# Fitting a nanobody to an acidic surface of a GNAT family N-acetyltransferase

Carboxylates are well hydrated, and a binder that covers them must make up for the water they lose. This largely helical site on a GNAT family N-acetyltransferase posed that problem, with aspartates and glutamates scattered among a few nonpolar side chains, a tyrosine and an arginine.

Target sequence: MHGVTRVEDDAERADALDVRYAVFVDEQGVPEDVEVDEHEADATHYVAYVDGNPVGAARYREHDDETVKVERVAVRESHRGEGWGAHLMDAVETDAREAGYERAVLHAQTPVVGFYEARGYEVIGETFEEAGIPHVEMAKPL

Starting nanobody: EVQLVESGGGLVQAGGSLRLSCVASGITVDGAVMAWYRQPPGNERDWVATIISKRAYYADSVKGRFTVSRDNAKNTLYLQMNSLEPEDTATYYCWDISRNIWGQGTLVTVSS

Modelled complex:
């Protein structure tokens, strides 16, 4: 398996969560009960594979009738800088657009704002802390 | 239909041990992402542990004292609780994260 796939079974779900735990919980110190929230079951999840190994994850959920919230974008340290974040975002944005949403919003950690700006996201608010980490809200038309 | 049924709770003195069971039907625990949560009396549910594939993650308050495991033959998730403290008194729930299905809970009371 190589590439980004929409999560459709328990094995793919476990793979996506394993990436998120490694990146957010272990590496960044996000509390588990903040990382896994009430939206887990109703969000659309994605996992990226390299030679059958999960290396990236993302999810989106409905924010309102026109807007999705993109969340939990993660790439394992060993595969950063190889374009997997962009591949995950491409899949999320394509699926959200096809589902009829007109806008995507997200909370970007401040060191990665440039990644989202390069994709056409714009900062739409002031810096705030979430799970002890500085963030900004960003948005993009789909 | 997916069901989760917890058992093994009871009254235990501080320093004691209990093993909780969560028997699943309608899903296979092998490969499922499952968690234990607890709700102390009059409080919100708190995370205890999560098992993903073969890795387990623990809240700081239980790390080193609690162990989560699976028995695939019995389709059961376990929580082994050692060195229990009065602060561990709670109703303990198992949770299938992907399906957002909770068991009914089992009460653990730790007396001083």
């Amino acid at each position: 398996m190589h590439g980004v796939t929409r999560v459709e079974d328990d094995a793919e779900r476990a793979d996506a969560l394993d990436v998120r735990y490694a990146v957010f919980v272990d590496e960044q110190g996000v509390p588990e009960d903040v990382e896994v929230d009430e939206h887990e079951a109703d969000a659309t999840h994605y996992v990226a594979y390299v030679d059958g190994n999960p290396v990236g994850a993302a999810r989106y959920r409905e924010h309102d009738d026109e807007t999705v919230k993109v969340e939990r974008v993660a790439v394992r340290e060993s595969h950063r800088g190889e374009g997997w974040g962009a591949h995950l975002m491409d899949a999320v944005e394509t699926d959200a657009r096809e589902a009829g949403y007109e806008r995507a919003v997200l909370h970007a950690q401040t060191p990665v704002v440039g990644f989202y700006e390069a994709r056409g996201y714009e900062v739409i608010g002031e810096t705030f802390e979430e799970a002890g980490i500085p963030h900004v809200e960003m948005a993009k038309p789909l | 239909e997916v069901q989760l049924v917890e058992s093994g709770g009871g009254l235990v003195q501080a320093g004691g041990s209990l093993r909780l069971s969560c028997v699943a039907s309608g899903i296979t625990v092998d490969g499922a992402v499952m968690a234990w949560y607890r709700q102390p009396p009059g409080n919100e549910r708190d995370w205890v542990a999560t098992i993903i594939s073969k890795r387990a993650y623990y809240a700081d308050s239980v790390k080193g004292r609690f162990t989560v495991s699976r028995d695939n033959a019995k389709n059961t998730l376990y929580l082994q609780m050692n060195s229990l403290e009065p602060e561990d008194t709670a109703t303990y729930y198992c949770w299938d994260i992907s399906r957002n299905i909770w068991g009914q809970g089992t009460l653990v009371t730790v007396s001083s």

All structures and binding effects described here were computed, not measured. Each mutant was made from the working design, the best nanobody up to that point. Residues are numbered sequentially along each chain, not by an antibody scheme.

## Tyr57Gln

The nanobody's Tyr57, in CDR2, lay against target Tyr21 and hydrogen-bonded to target Asp18. With glutamine there, predicted affinity went sharply down.

No reliable complex emerged, and the edit was dropped. Glutamine can still form hydrogen bonds, so the missing ring was the likely cause.

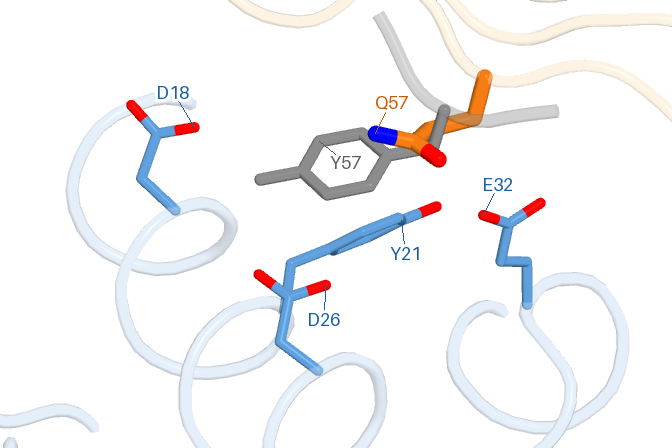
Tyr57Gln near target Asp18, Tyr21, Asp26 and Glu32, with the old side chain gray, the new one orange and target residues blue. Throughout, dashed lines are the polar contacts of just the one model drawn; the text counts only contacts that most of the models share.

## Gly31Val/Ser98Ala

Gly31 in CDR1 grazed target Asp10 and Ala14, while Ser98 in CDR3 rested on target Arg13. The predicted consequence for complex formation was a gain, and this mutant became the working design.

Val31 packed against Asp10, Ala98 stayed on Arg13, and binder Val33 reached Arg13 too, although binder Thr50 lost target Tyr21. Added nonpolar contact may have helped, but neither edit was tested alone.

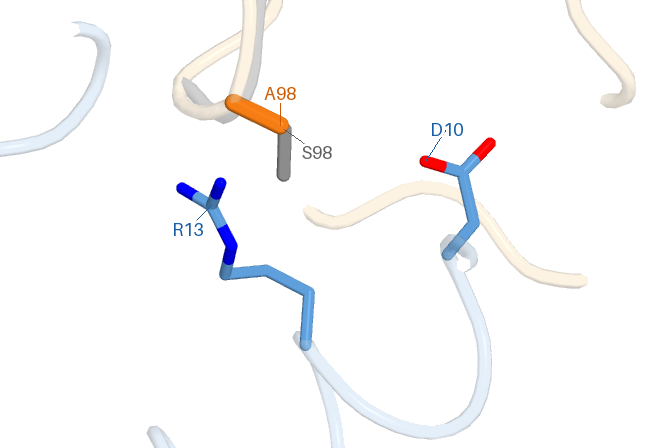
Ser98Ala beside target Asp10 and Arg13.

## Ile52Thr/Ile97Thr

Ile52 in CDR2 covered target Ala14, Leu17, Asp18 and Tyr21, and Ile97 in CDR3 met target Val36 and Glu40. The computed effect on binding was strongly negative, and both isoleucines stayed.

Thr52 retained only Tyr21. Thr97 kept Val36 and hydrogen-bonded to target Arg13, which apparently could not repay the packing lost with two smaller, more polar side chains.

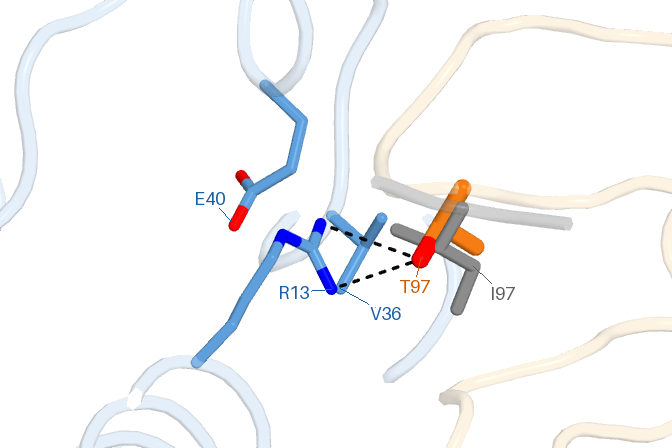
Ile97Thr with target Arg13, Val36 and Glu40.

## Ser53Asn

Ser53 in CDR2 only brushed target Ala14. Relative to the working design, asparagine made a better predicted binder, and it was carried forward.

Asn53 hydrogen-bonded to target Asp15 and Asp18 and packed against the latter, while binder Val33 left target Arg13. The longer side chain probably brought a hydrogen-bond donor to carboxylates that serine could not reach.

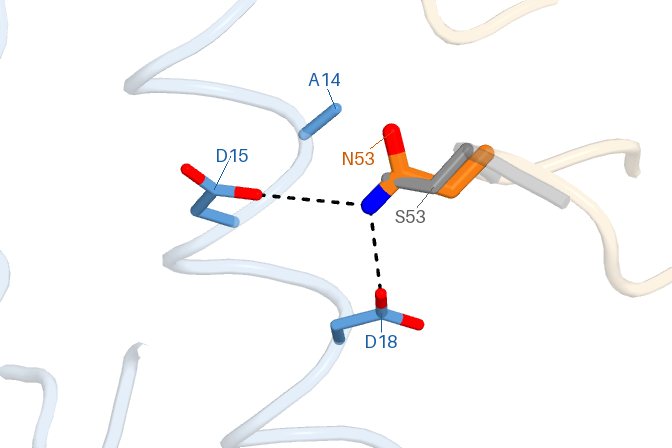
Ser53Asn with target Ala14, Asp15 and Asp18.

## Val33Trp/Tyr57Arg

Val33 in CDR1 sat on target Ala14 and Leu17, and Tyr57 on target Tyr21. This mutant was predicted to be a major setback and was discarded.

It had no dependable docked arrangement. Tryptophan may have crowded the target helix, arginine may have been a poor substitute for the ring, or both.

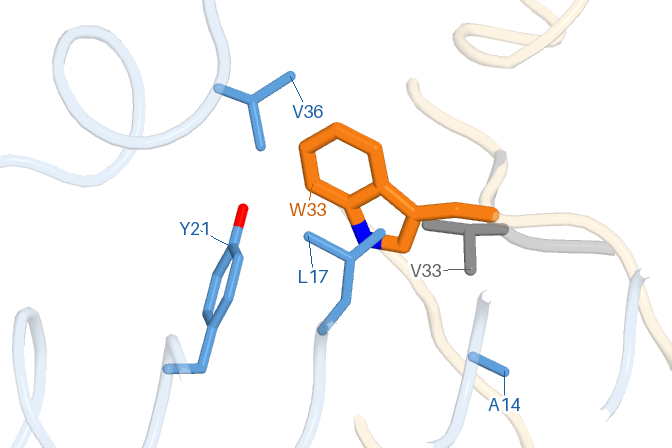
Val33Trp, laid onto the earlier design's pose, with target Ala14, Leu17, Tyr21 and Val36.

## Tyr58Phe/Arg99Lys

Tyr58 in CDR2 had no lasting target contact, whereas Arg99 in CDR3 formed a salt bridge with target Asp10. Modelled binding was looser than for the working design, so neither edit was kept.

Lys99 preserved the bridge, and Phe58 remained unengaged. Elsewhere, binder Tyr37 and Thr50 gained contacts, but Ile97 lost target Glu40 and binder Arg55 came close to target Arg76. That repulsion may have contributed, though contacts at the edited positions did not explain the decline.

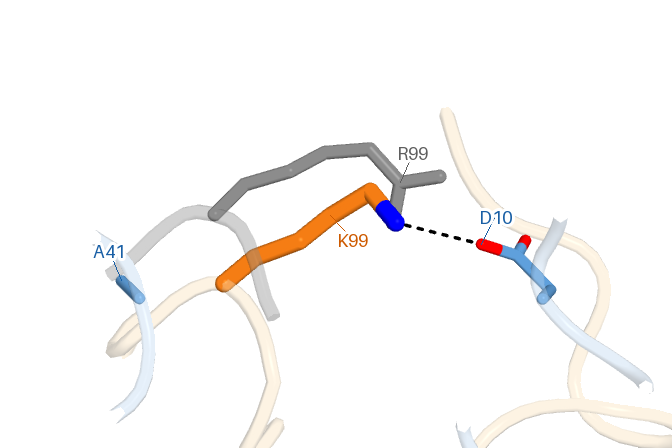
Arg99Lys with target Asp10 and Ala41.

## Val33Ala/Tyr57Trp

Val33 still contacted target Ala14 and Leu17, and Tyr57 still leaned on target Tyr21. Predicted affinity went up, and both edits entered the working design.

Trp57 packed against Tyr21 and target Asp26, also hydrogen-bonding to the latter, while Ala33 just skimmed Leu17. Binder Thr50 regained Tyr21, and Ile97 lost target Val36 and Glu40. The broad indole, with its NH donor, plausibly suited this mixed patch, although the smaller residue at 33 may also have helped.

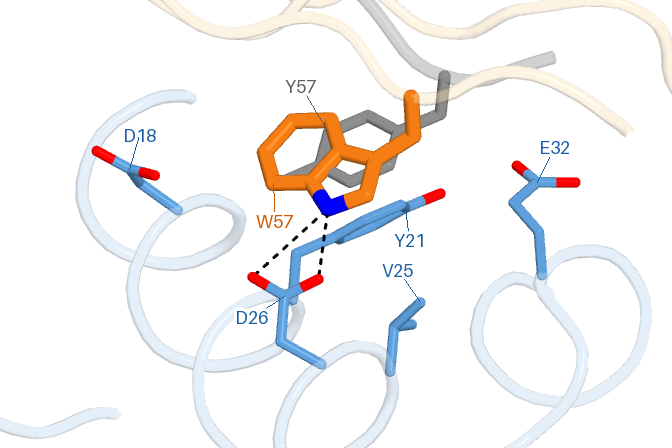
Tyr57Trp with target Asp18, Tyr21, Val25, Asp26 and Glu32.

## Ala33His/Asn53Lys

Ala33 lightly touched target Leu17, and Asn53 hydrogen-bonded to target Asp15 and Asp18. The computed result for complex formation was a large loss, and the mutant was set aside.

The new contacts looked attractive: His33 met Leu17 and target Val36, and Lys53 formed salt bridges with both aspartates. However, binder Thr50 and Ile52 lost packing, and Trp57 lost its hydrogen bond to target Asp26. The larger residues may have gained their contacts at their neighbours' expense.

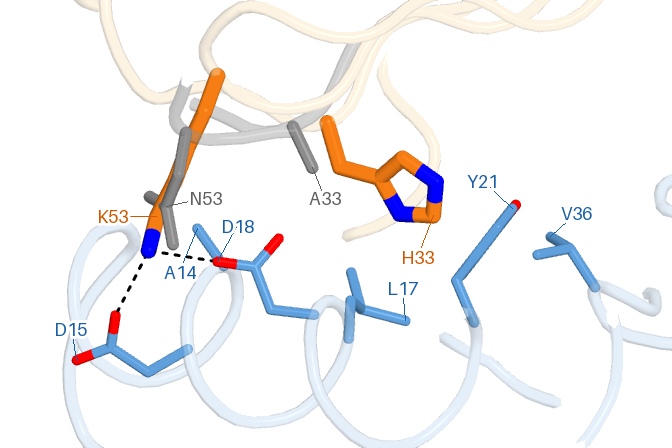
Ala33His/Asn53Lys with target Ala14, Asp15, Leu17, Asp18, Tyr21 and Val36.

## Ile27Val/Ala33Gly

Both CDR1 residues made marginal contacts, Ile27 with target Asp10 and Ala33 with target Leu17. The predicted effect of trimming them was strongly negative, leaving the working design unchanged.

Val27 still grazed Asp10, and Gly33 had no stable partner. Binder Ile97 gained packing, but Asn53 lost its hydrogen bond to target Asp18. These shifts hardly explained so large a drop; glycine may have made the loop too flexible.

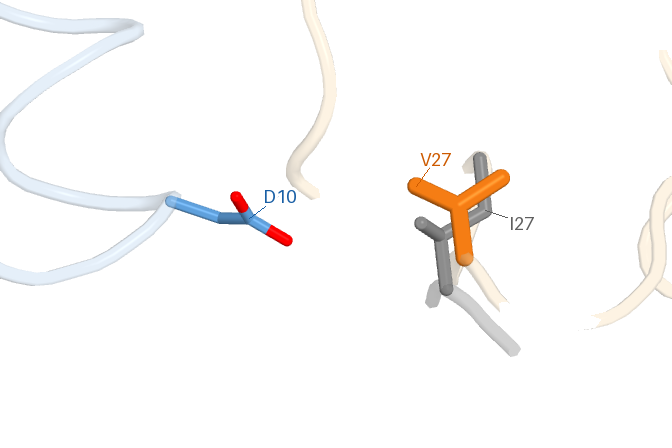
Ile27Val beside target Asp10.

## Thr50Ile/Trp57Phe

In CDR2, Thr50 touched target Tyr21 and hydrogen-bonded to target Glu32, while Trp57 engaged target Tyr21 and Asp26. Compared with the working design, the mutant was a better predicted binder, and it took over that role.

Phe57 lay against Tyr21 and Glu32, and Ile50 made only glancing contacts. In the binder's framework, Trp47 lost a hydrogen bond to Glu32 and gained packing on target Asp33, which also came close to the like-charged binder Asp46. The contacts gave no clear reason for the gain, but suggested that the lost hydrogen bonds were dispensable.

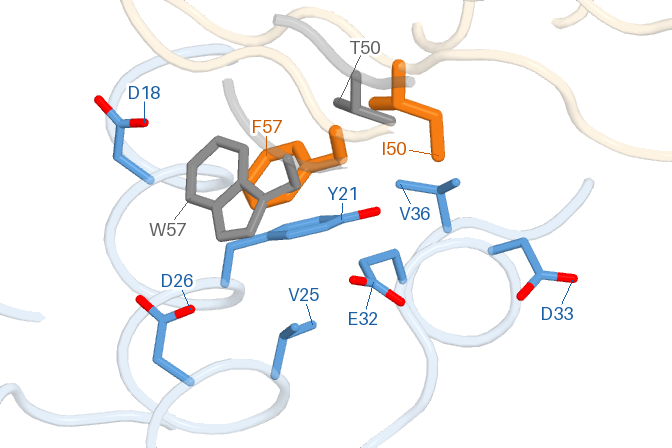
Thr50Ile/Trp57Phe with target Asp18, Tyr21, Val25, Asp26, Glu32, Asp33 and Val36.

## Arg55Phe/Arg99Asn

Both arginines formed salt bridges, Arg55 in CDR2 with target Asp26 and Arg99 with target Asp10. Binding was predicted to be far looser, and the arginines were retained.

The mutant could not be placed with confidence. Removing two positive charges probably cost much of the attraction to this acidic surface.

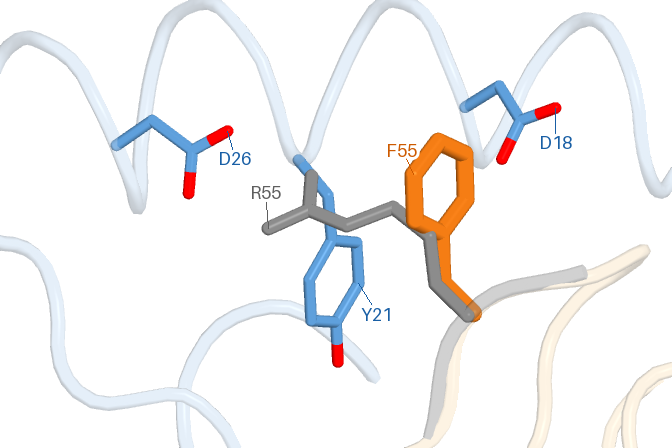
Arg55Phe, laid onto the earlier design's pose, with target Asp18, Tyr21 and Asp26.

## Ile97Leu/Arg99Val

In CDR3, Ile97 again rested on target Val36 and Glu40, and Arg99 paired with target Asp10. The computation marked this mutant as a severe setback, and it was dropped.

No trustworthy pose was found. Loss of the charge at 99 was again a suspect, though leucine's different branching could also have mattered.

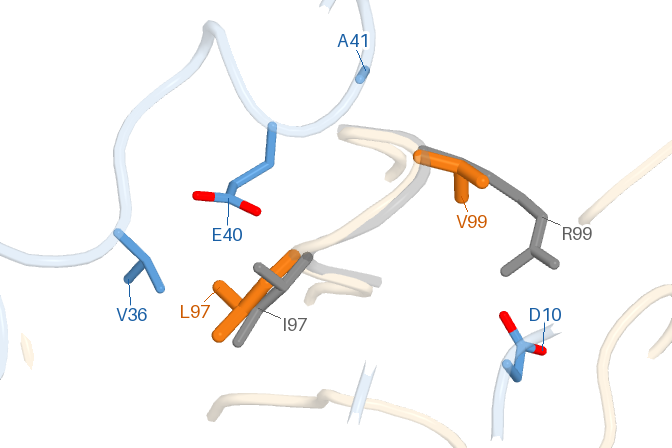
Ile97Leu/Arg99Val, laid onto the earlier design's pose, with target Asp10, Val36, Glu40 and Ala41.

## Ile50Tyr/Ala98Gly

Ile50 skimmed target Tyr21, Glu32, Asp33 and Val36, while Ala98 sat against target Arg13. Predicted affinity fell, and neither edit was adopted.

Tyr50 made the same faint contacts despite its size, and Gly98 only brushed target Arg13 and Ala41. Binder Asp46 moved clear of Asp33, but losing alanine's methyl group and backbone restraint may have outweighed that relief.

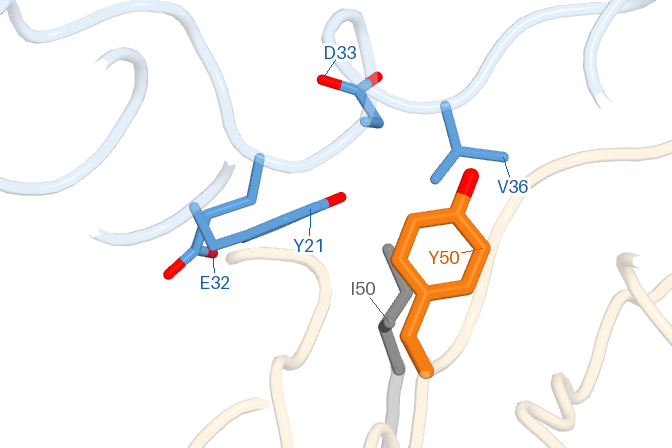
Ile50Tyr with target Tyr21, Glu32, Asp33 and Val36.

## Ala32Pro/Asn100Phe

Ala32 in CDR1 scarcely reached target Asp10, and Asn100 in CDR3 grazed target Glu38 and Ala41. The modelled consequence for complex formation was a heavy loss, so the working design stood.

There was no reliable structure to interpret. Proline might have distorted CDR1, or phenylalanine might have fitted poorly at the acidic rim.

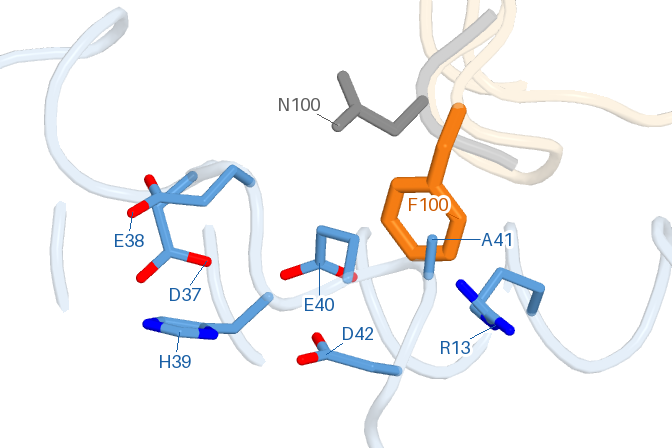
Asn100Phe, laid onto the earlier design's pose, with target Arg13, Asp37, Glu38, His39, Glu40, Ala41 and Asp42.

## Phe57Arg/Ile97Ser

Phe57 contacted target Tyr21 and Glu32, and Ile97 contacted target Val36 and Glu40. The expected effect on binding was negative, and the mutant was not kept.

Arg57 stayed on Tyr21 and formed salt bridges with target Asp26 and Glu32, but Ser97 made only slight contacts and binder Asn53 lost its packing on target Asp18. Salt bridges carry a desolvation cost, and these apparently did not offset the lost packing.

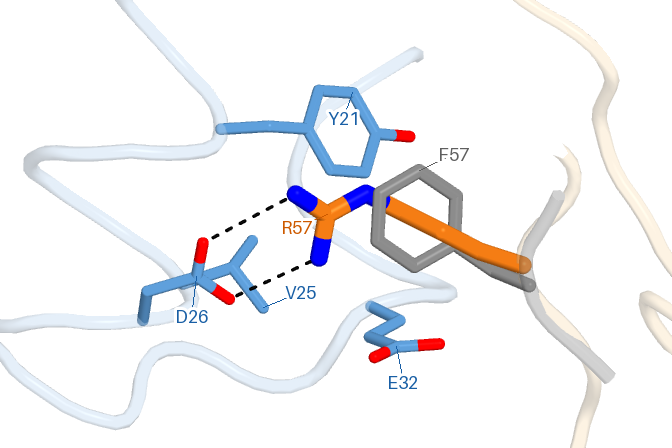
Phe57Arg with target Tyr21, Val25, Asp26 and Glu32.

## Ile52Leu/Ala98Lys

Ile52 nestled among target Ala14, Leu17 and Tyr21, and Ala98 lay on target Arg13. Relative to the working design, the mutant was a much poorer predicted binder and was rejected.

Its position on the target was uncertain. Lysine may have been repelled by Arg13, and leucine may not have matched isoleucine's fit.

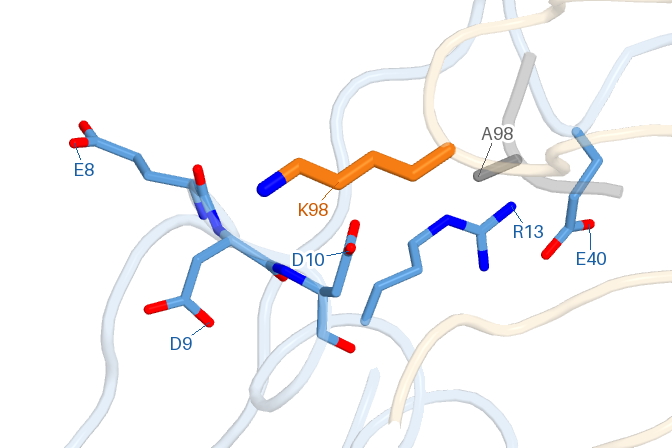
Ala98Lys with target Glu8, Asp9, Asp10, Arg13 and Glu40.

## Val31Ser/Asn100Ile

Val31 by now only grazed target Asp10 and Ala14, as Asn100 did target Glu38 and Ala41. The pair was predicted to be a large setback and was discarded.

No convincing complex formed in the model, and the faint original contacts did not explain why. An effect on loop shape was one possibility.

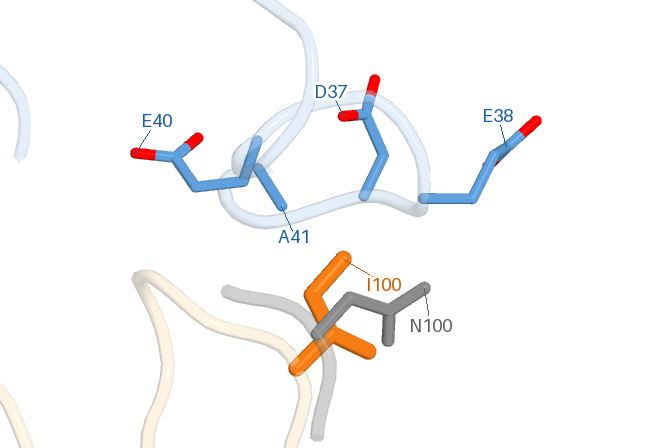
Asn100Ile with target Asp37, Glu38, Glu40 and Ala41.

## Ala32Lys/Phe57Met

Ala32 lay at the edge of target Asp10, and Phe57 pressed against target Tyr21 and Glu32. Computed binding was far looser, and neither edit was carried forward.

The mutant had no well-defined pose. Flexible methionine may have failed to replace the flat ring, or lysine may have been too large for position 32.

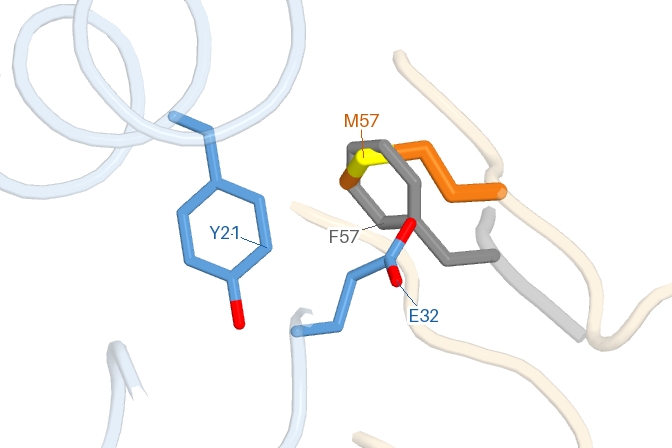
Phe57Met with target Tyr21 and Glu32.

## The final design and what the target wanted

The best design was the one reached with Thr50Ile/Trp57Phe. In all it carried Gly31Val/Val33Ala/Thr50Ile/Ser53Asn/Tyr57Phe/Ser98Ala, and it was predicted to bind far better than the start, through a confidently modelled interface.

Final nanobody: EVQLVESGGGLVQAGGSLRLSCVASGITVDVAAMAWYRQPPGNERDWVAIIINKRAFYADSVKGRFTVSRDNAKNTLYLQMNSLEPEDTATYYCWDIARNIWGQGTLVTVSS

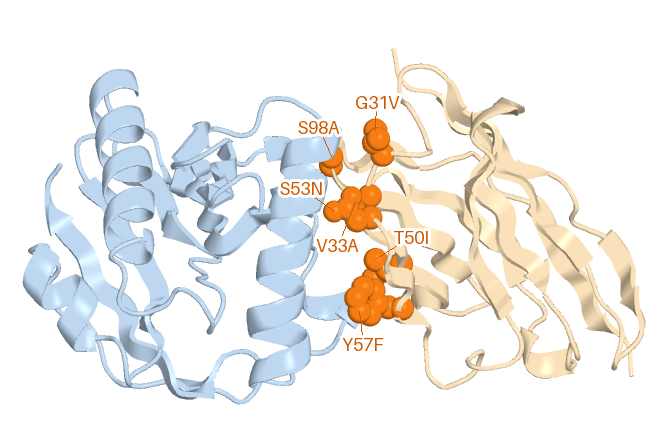
The final complex, with the target pale blue, the binder pale orange and side chains that differ from the start as orange spheres.

The predictions favored an interface carried by CDR2 and CDR3. Its packing came from an aromatic residue at 57 against target Tyr21, from Ile52 on target Ala14, Leu17 and Tyr21, and from Trp95 and Ile97 on target Val36. Framework Trp47 added contact with target Glu32 and Asp33. Around these, polar side chains met particular target carboxylates: Asn53 bonded to Asp15 and Asp18, Arg55 paired with Asp26, and Arg99 paired with Asp10. Alanine suited binder positions 33 and 98.

The predictions disfavored mutants that removed the ring at 57, put small polar residues at 52 or 97, neutralized the arginines, or placed glycine or a bulky residue at 33 or 98. Most of those edits came in pairs, so their individual costs remained uncertain. Extra positive charge was no general remedy, even on this acidic target: mutants that gained salt bridges while giving up existing packing were predicted to bind less well.